Scientist: The target is the nucleotide exchange factor GrpE from Buchnera aphidicola, possibly only one domain of it. Everything said here about structure or binding comes from computation, and none of it from experiment.
Target sequence: MKYEKKNNELHETKKNSKFYKIEKKIKILKKNIVELKKIEEKKIEKLFFRSEKDIQNAHKFSLETEISNFLPIIDSLERAIDTVKNMDSLIQEIPISLKLILNLLLNLLKEFHIRVIFDEKKLFNPDIHQAVVMIPSETIEKNNIISVMQKGYILHNRLLRAALVTVSSGKNKN
Starting binder, the first parent sequence: SREELMKEFRRLYRKLDKIARDLARAMASGKYSLEEYREIFKNFEKEANELIDKILEVLDKLQQ

Co-folded model of the target and the binder:
């Protein structure tokens, strides 16, 4: 009877020690699960934020038609500036003012990931340039662009409008 | 007169500058739907073309 009672107390003491170790391990695991859930929640929030940004960018790409109608406005401003750039120096306010608006609109186009095609003195590329005329040139190599008559525009990697250019036919031969 | 033409240019310039800045703010906000952005661009296109046509008329008169 004494030996059974002592053995039962020792057995229960070992069980209690075992349960304490298990309970402590369970508490540690529960704390780790809470931390992992917080990490997962932050990852989900980052993915949601990126998804919202992708939706906003998709809206900008979906506005291609509206942006293409914007390009003639840019062209008209450039023509107006060119028309008056050689006028009386006393009205320099006009080209300066129009350039400010032009730059504002060009910066807006950059927000839509539009790139300008303005490749003077570079090799003609029929994928992005349209030759209006070929002209002999003593200084510009054959098949290189002499001047850009109208700027082209690319939306990301998609051509919205080819640049209209004059291309060198090379030097005149006798 | 030349002074009257410069006054008209400044009036048209201020209007064009305002609608261009309003467009830039709307685009930077990012808060509009696709259809709202289409309407914003369509209104800008119409107003800007009208203002630019009038500016070009003033410039033609200044060259005379």
């Amino acid at each position: 009877m004494k030996y059974e009672k002592k053995n039962n107390e020792l057995h229960e003491t070992k069980k209690n020690s075992k349960f304490y170790k298990i309970e402590k391990k369970i508490k540690i695991l529960k704390k780790n699960i809470v931390e992992l859930k917080k990490i997962e929640e932050k990852k989900i929030e980052k993915l949601f934020f990126r998804s919202e940004k992708d939706i906003q960018n998709a809206h900008k790409f979906s506005l291609e038609t509206e942006i293409s109608n914007f390009l003639p406005i840019i062209d008209s401003l450039e023509r107006a500036i060119d028309t008056v750039k050689n006028m009386d120096s006393l009205i320099q306010e006009i080209p300066i003012s129009l350039k400010l608006i032009l730059n504002l609109l060009l910066n807006l186009l950059k927000e839509f990931h539009i790139r300008v095609i303005f490749d003077e003195k570079k090799l003609f590329n029929p994928d992005i340039h349209q030759a209006v005329v070929m002209i002999p040139s003593e200084t510009i190599e054959k098949n290189n662009i002499i001047s850009v008559m109208q700027k082209g525009y690319i939306l990301h990697n998609r051509l919205l409008r080819a640049a209209l250019v004059t291309v060198s036919s090379g030097k005149n031969k006798n | 007169s030349r002074e009257e033409l410069m006054k008209e240019f400044r009036r048209l310039y201020r209007k064009l500058d305002k609608i261009a800045r309003d467009l830039a703010r709307a685009m930077a906000s990012g808060k509009y739907s696709l259809e709202e952005y289409r309407e914003i661009f369509k209104n800008f296109e119409k107003e800007a073309n009208e203002l630019i046509d009038k500016i070009l008329e003033v410039l033609d008169k200044l060259q005379q």
The first replacement is Arg2Lys, near the start of the binder's helix 1. Both side chains are positively charged. How does the mutant fare?

Colleague: It is expected to enhance affinity, so Lys2 is carried forward. In the starting model, Arg2 forms a salt bridge with the target's Asp88. Lys2 instead lies against the target's Ile91, while the binder's Met6 gains contact with the target's Glu93. Losing a salt bridge would not suggest a gain, so the contacts leave this result largely unexplained.

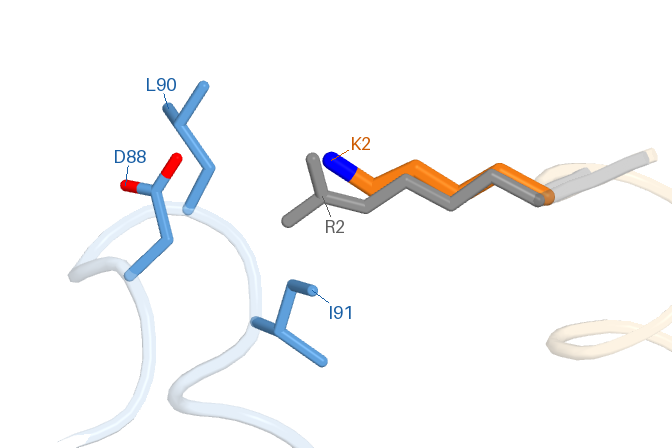
Close-up of Arg2Lys, with the old side chain in gray, the new one in orange and the target's Asp88, Leu90 and Ile91 in blue. Here and below, any dashes link polar atoms that lie close in one sampled model; a bond that most other predictions lack is treated as absent in the text.

Scientist: Next is Leu59Phe, late in helix 2. It swaps one hydrophobic side chain for a larger, aromatic one. Does the extra size help?

Colleague: No, this mutant is expected to be a far weaker binder, and Leu59 stays. Leu59 touches the target's Ala80, Val84 and Ile94, and Phe59 touches the same three. Nearby, the binder's Gln63 loses its hydrogen bond to the backbone of the target's Thr83, although Lys2 gains a salt bridge with Asp88. The larger ring may be crowded here, but the contact list alone does not account for so large a drop.

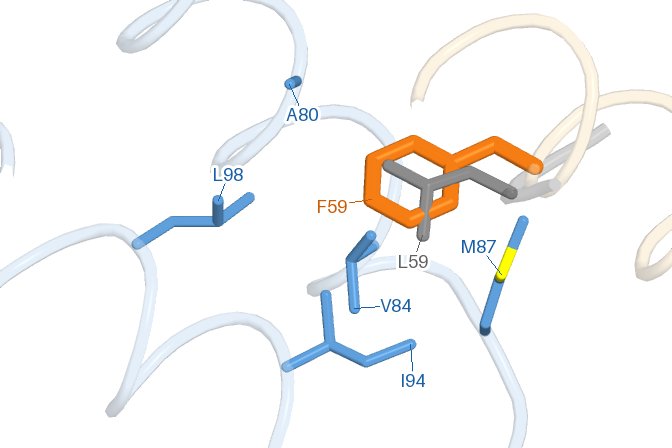
Close-up of Leu59Phe beside the target's Ala80, Val84, Met87, Ile94 and Leu98.

Scientist: Then Ala24Val, in the second half of helix 1: a small hydrophobic side chain becomes a slightly larger one. What does the calculation say?

Colleague: It favors the replacement, and Val24 joins Lys2 in the parent sequence. The contacts change little: Ala24 only grazes the target's Leu108, and Val24 only grazes Leu104. Valine's extra hydrophobic bulk plausibly suits this greasy stretch of the target, though such light contacts are thin evidence.

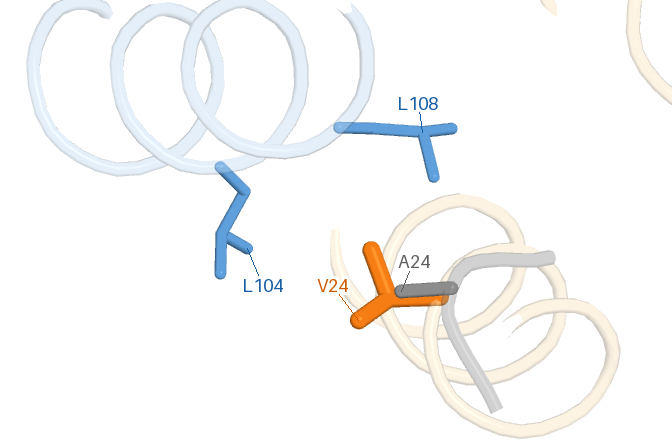
Close-up of Ala24Val beside the target's Leu104 and Leu108.

Scientist: Phe9Leu comes next, in the first half of helix 1. The side chain stays hydrophobic but loses its aromatic ring. Is that enough?

Colleague: It is not; the mutant ranks far worse than the parent sequence, which keeps Phe9. Phe9 spans the target's Ile94, Ser97 and Leu98, whereas Leu9 reaches only Ile94. The binder's Tyr13 moves its contact from Ile101 to Ile94, and Leu59 lets go of Ile94. A few new contacts appear, from Phe41 to Ile67 and from Ile52 to Ser76, but they do not rescue the prediction. The likely reason is that leucine is too small to cover what phenylalanine covers.

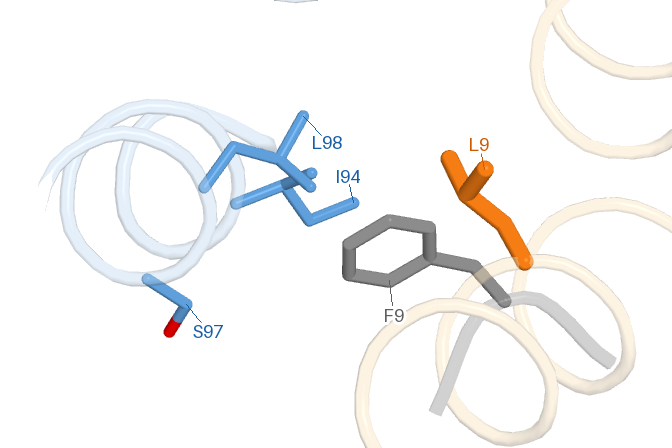
Close-up of Phe9Leu beside the target's Ile94, Ser97 and Leu98.

Scientist: What about Phe9Met, which puts a longer, flexible hydrophobic side chain at the same position?

Colleague: This one is also expected to reduce affinity, though the fall is not described as large, as it is for leucine. Phe9 remains. Met9 again keeps only Ile94 of the three target residues. Tyr13 gains a hydrogen bond to the target's Glu93 and a contact with Ile94 but gives up Ile101, and Leu59 again loses Ile94. With both leucine and methionine ranking lower, the broad aromatic side chain appears to be what suits this patch.

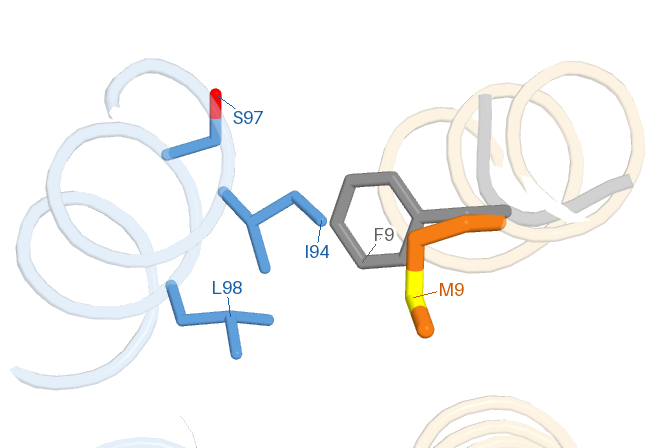
Close-up of Phe9Met beside the target's Ile94, Ser97 and Leu98.

Scientist: Now three replacements together: Tyr13Arg + Val24Ala + Leu34Asp. Positions 13 and 24 are in helix 1, and 34 is near the start of helix 2. How does the combination rank?

Colleague: Far lower than the parent sequence, so none of the three is kept. Arg13 still touches the target's Ser97 and Ile101, as Tyr13 does, and Ala24 grazes Leu104 much like Val24. The clearest change is at position 34: Leu34 lies against the target's His59, Ser62 and Leu63, while Asp34 keeps only His59, now with a hydrogen bond. Phe9 also loses Ser97. A charged side chain in place of a hydrophobic one beside Leu63 is a plausible cost, but the mutant cannot divide the blame.

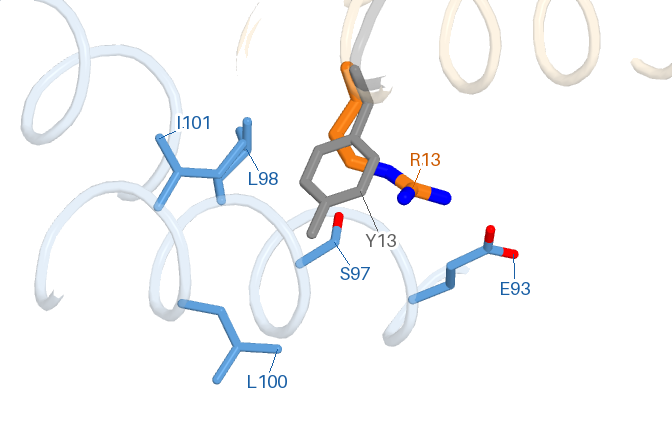
Close-up of Tyr13Arg beside the target's Glu93, Ser97, Leu98, Leu100 and Ile101.

Scientist: Another triple: Lys2Met + Phe9Gln + Leu34Ile. One charge is removed, one aromatic becomes polar, and one hydrophobic side chain changes shape. What is the outcome?

Colleague: The mutant is expected to be a far weaker binder, and the parent sequence stands. Neither Lys2 nor Met2 has a steady target contact in this comparison. Gln9 merely brushes Ile94, where Phe9 covers Ile94, Ser97 and Leu98. Ile34 keeps His59 and Ser62 but loses Leu63. Tyr13 and Leu59 also shift, as they do in the other Phe9 mutants. A polar side chain suits this hydrophobic patch poorly, so Phe9Gln is a reasonable suspect, but the three effects are not separated.

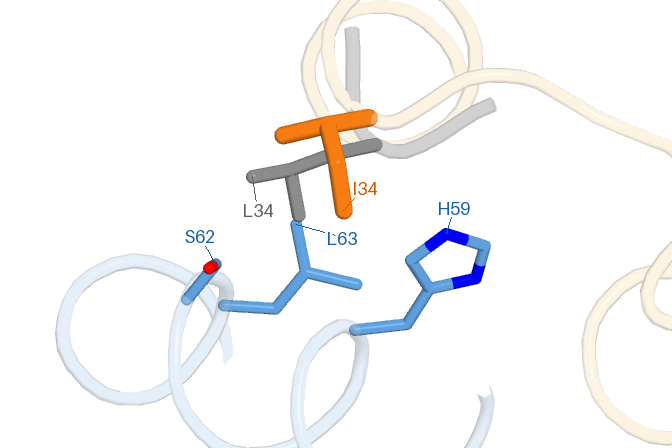
Close-up of Leu34Ile beside the target's His59, Ser62 and Leu63.

Scientist: Next is Ala28Lys + Tyr37Arg + Leu56Tyr. Position 28 is near the end of helix 1; 37 and 56 are in helix 2. Do these replacements work together?

Colleague: Yes, the mutant ranks better, and all three enter the parent sequence. Ala28 has no steady target contact, whereas Lys28 forms a salt bridge with the target's Glu111. Tyr56 keeps Leu56's contact with Ala80 and adds side-chain hydrogen bonds to the backbone of Ser76 and Ala80. Arg37 makes less of Leu63 than Tyr37 does. Val24 also settles against Leu108. The new charge pairing and hydrogen bonds probably help, but no single replacement can claim the gain.

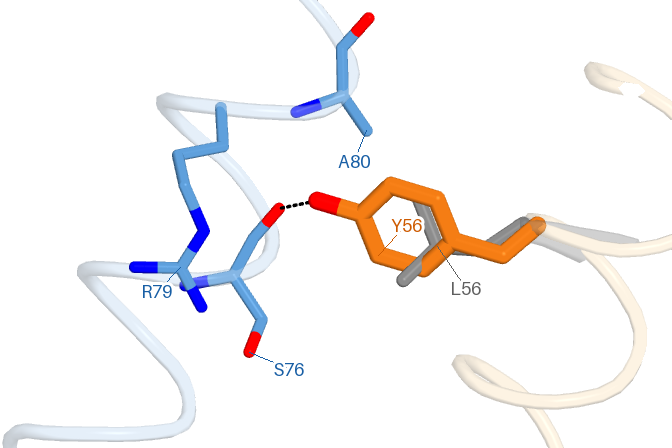
Close-up of Leu56Tyr beside the target's Ser76, Arg79 and Ala80.

Scientist: With the parent sequence changed, Phe9Leu comes up again. Does the new background alter the verdict?

Colleague: It does not. The replacement is again strongly disfavored by the calculation, and Phe9 stays. Leu9 once more holds only Ile94, losing Ser97 and Leu98. Tyr13 trades Ile101 for Ile94, Lys2 loses its salt bridge with Asp88, and Met6 loses Glu93. The same inference fits: leucine covers too little of this surface.

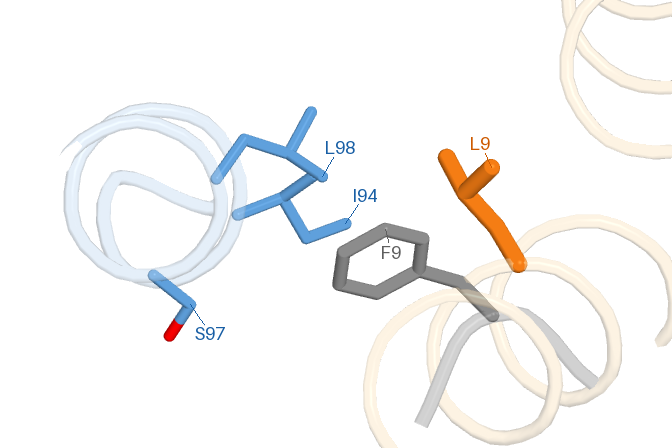
Close-up of Phe9Leu in the updated parent sequence, beside the target's Ile94, Ser97 and Leu98.

Scientist: Ile52Leu is in the middle of helix 2 and exchanges two hydrophobic side chains of equal size. Does the shape matter?

Colleague: Hardly at all; the mutant ranks about level with its parent sequence, and Ile52 is retained. Ile52 touches the target's Ser76 and Leu77, and Leu52 keeps Leu77. Holding on to that hydrophobic contact may be why the prediction barely moves.

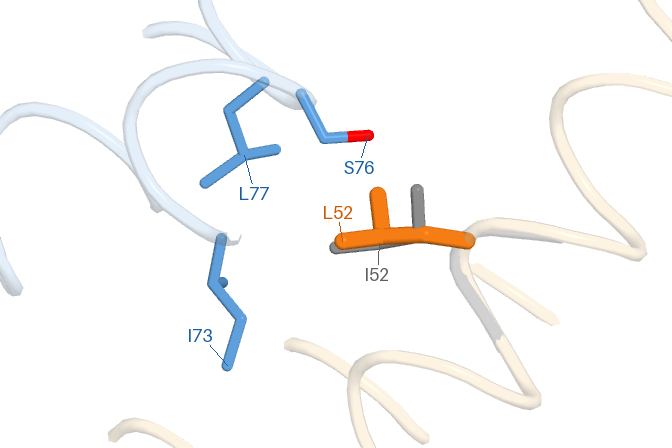
Close-up of Ile52Leu beside the target's Ile73, Ser76 and Leu77.

Scientist: Then Lys2Arg + Arg38Lys + Leu62Phe. Two positions swap one basic residue for another, and one near the end of helix 2 gains a ring. Where does this land?

Colleague: Affinity is expected to stay about the same, so the parent sequence does not change. Arg2 and Lys2 both form the salt bridge with Asp88. Lys38 still touches the target's Glu66 but lacks Arg38's salt bridge to it and hydrogen bond to the backbone of Ser62. Phe62 keeps Ile91 and adds Ile94. Gains and losses may offset one another, though the combination cannot show that.

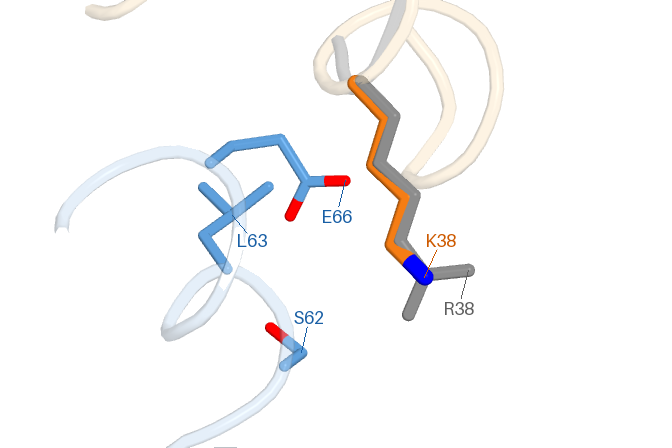
Close-up of Arg38Lys beside the target's Ser62, Leu63 and Glu66.

Scientist: Met6Asn is next, early in helix 1, replacing a long hydrophobic side chain with a shorter polar one. Is it tolerated?

Colleague: Poorly: the mutant is expected to be a much weaker binder, and Met6 is kept. Met6 lies against the target's Glu93 and Ile94. Asn6 only skims Ile91 and Ile94. A short polar side chain offers these isoleucines little, which probably explains the drop.

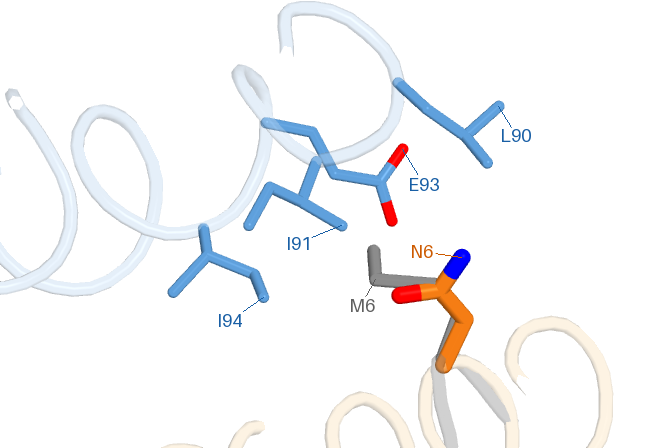
Close-up of Met6Asn beside the target's Leu90, Ile91, Glu93 and Ile94.

Scientist: Arg38Gln, in the first half of helix 2, removes a positive charge facing the target's Glu66. Does the prediction suffer?

Colleague: It barely shifts, and Arg38 stays. Gln38 still rests against Glu66, but the salt bridge and the hydrogen bond to the backbone of Ser62 are gone. Losing both without a clear penalty suggests that this exposed polar pairing adds little to the predicted affinity.

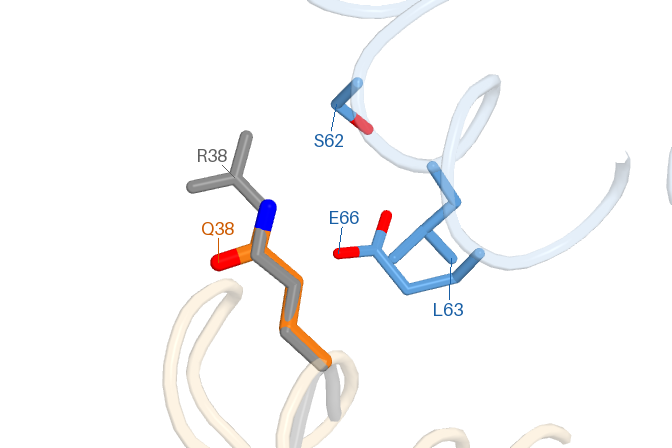
Close-up of Arg38Gln beside the target's Ser62, Leu63 and Glu66.

Scientist: How about Arg21Tyr, midway along helix 1, where a charged side chain becomes aromatic?

Colleague: The calculation sees no real difference, so the parent sequence keeps Arg21. Arg21 leans on the target's Leu104, and Tyr21 only grazes it. With a single contact at stake, the position seems to carry little weight.

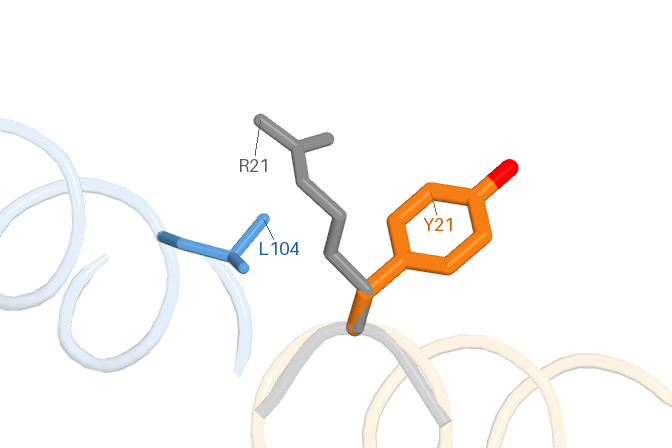
Close-up of Arg21Tyr beside the target's Leu104.

Scientist: Phe44Met, in helix 2, removes an aromatic ring that touches the target's Phe70, Ile73 and Leu105. What follows?

Colleague: The mutant ranks on a par with the parent sequence, which is not replaced. That is surprising, because Met44 has no steady target contact. Elsewhere, the binder's Ala20 picks up Leu105, Phe41 picks up Ile67 and Asn49 picks up Ile73. These new hydrophobic contacts may make up for the loss.

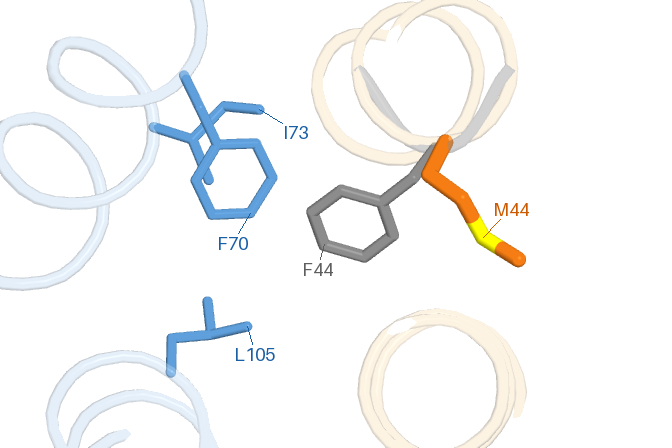
Close-up of Phe44Met beside the target's Phe70, Ile73 and Leu105.

Scientist: And Arg10Glu + Tyr13His + Glu45Asp? The first reverses a charge in helix 1, the second changes one ring for another, and the third shortens an acid in helix 2.

Colleague: Together they are expected to reduce affinity, and the parent sequence is kept. Arg10 forms a salt bridge with the target's Glu93, whereas Glu10 places a like charge close to it. His13 keeps Ser97 and Ile101 and adds a hydrogen bond to the backbone of Ser97, while Asp45 keeps Ile73. Met6 loses Glu93. Charge repulsion at position 10 is the likeliest cause, though the mutant does not isolate it.

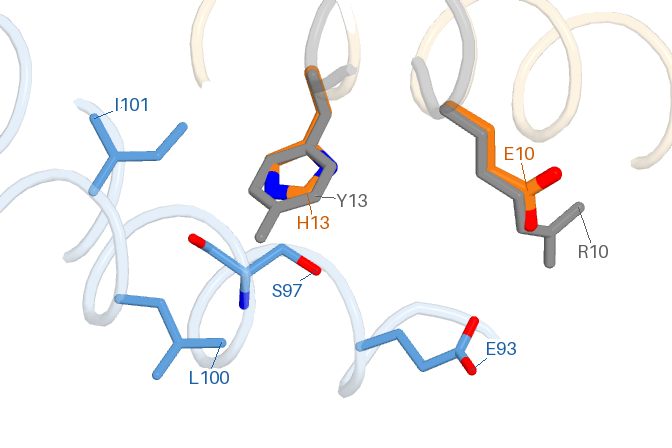
Close-up of Tyr13His and Arg10Glu beside the target's Glu93, Ser97, Leu100 and Ile101.

Scientist: Which sequence ends up ranking highest overall?

Colleague: The parent sequence carrying Arg2Lys + Ala24Val + Ala28Lys + Tyr37Arg + Leu56Tyr. It is predicted to be a far stronger binder than the starting design.
Final binder: SKEELMKEFRRLYRKLDKIARDLVRAMKSGKYSLEERREIFKNFEKEANELIDKIYEVLDKLQQ

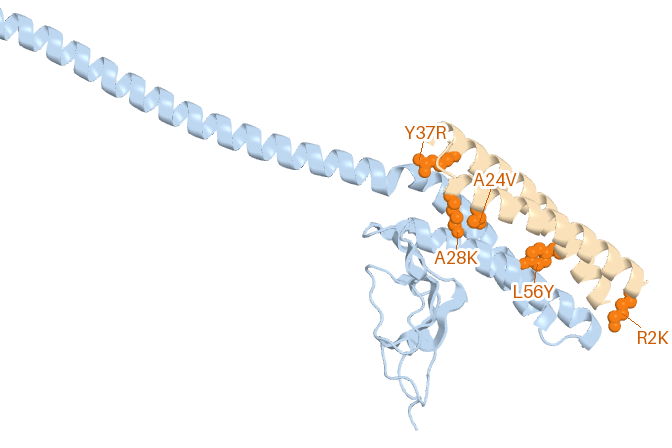
The whole final complex, with the target in pale blue, the binder in pale orange and the side chains that differ from the start as orange spheres.

Scientist: So what does this target want from a binder?

Colleague: The predictions favor two helices that present a hydrophobic face to the target's helices, with basic residues placed near its acids. Phe9 is the clearest anchor: leucine, tested in two backgrounds, and methionine both rank lower, and glutamine appears only in a much weaker combination. Position 6 favors methionine over short, polar asparagine. Position 59 favors leucine over phenylalanine, so a bigger side chain is not always better. Position 24 favors valine over alanine, on slight contact evidence.

Scientist: And the charged and polar positions?

Colleague: Arg10 and Lys28 sit well opposite Glu93 and Glu111, and an acid facing Glu93 is best avoided, though both lessons come from combined replacements. So does the case for Tyr56, with its hydrogen bonds to the target's backbone. Lysine at position 2 ranks above arginine when tested alone, yet the return to arginine within a triple makes little difference, so that preference is uncertain. Keeping Leu34 and Tyr13 is prudent, since their replacements appear only in combinations that rank lower.

Scientist: Where is there room to vary?

Colleague: Positions 21, 38, 44 and 52 each accept the single replacement tried, with little predicted change. A contact in the model is therefore not proof that a residue matters. The predictions favor protecting the hydrophobic core around Phe9, Met6 and Leu59 first, then adding charge pairs and hydrogen bonds at the edges.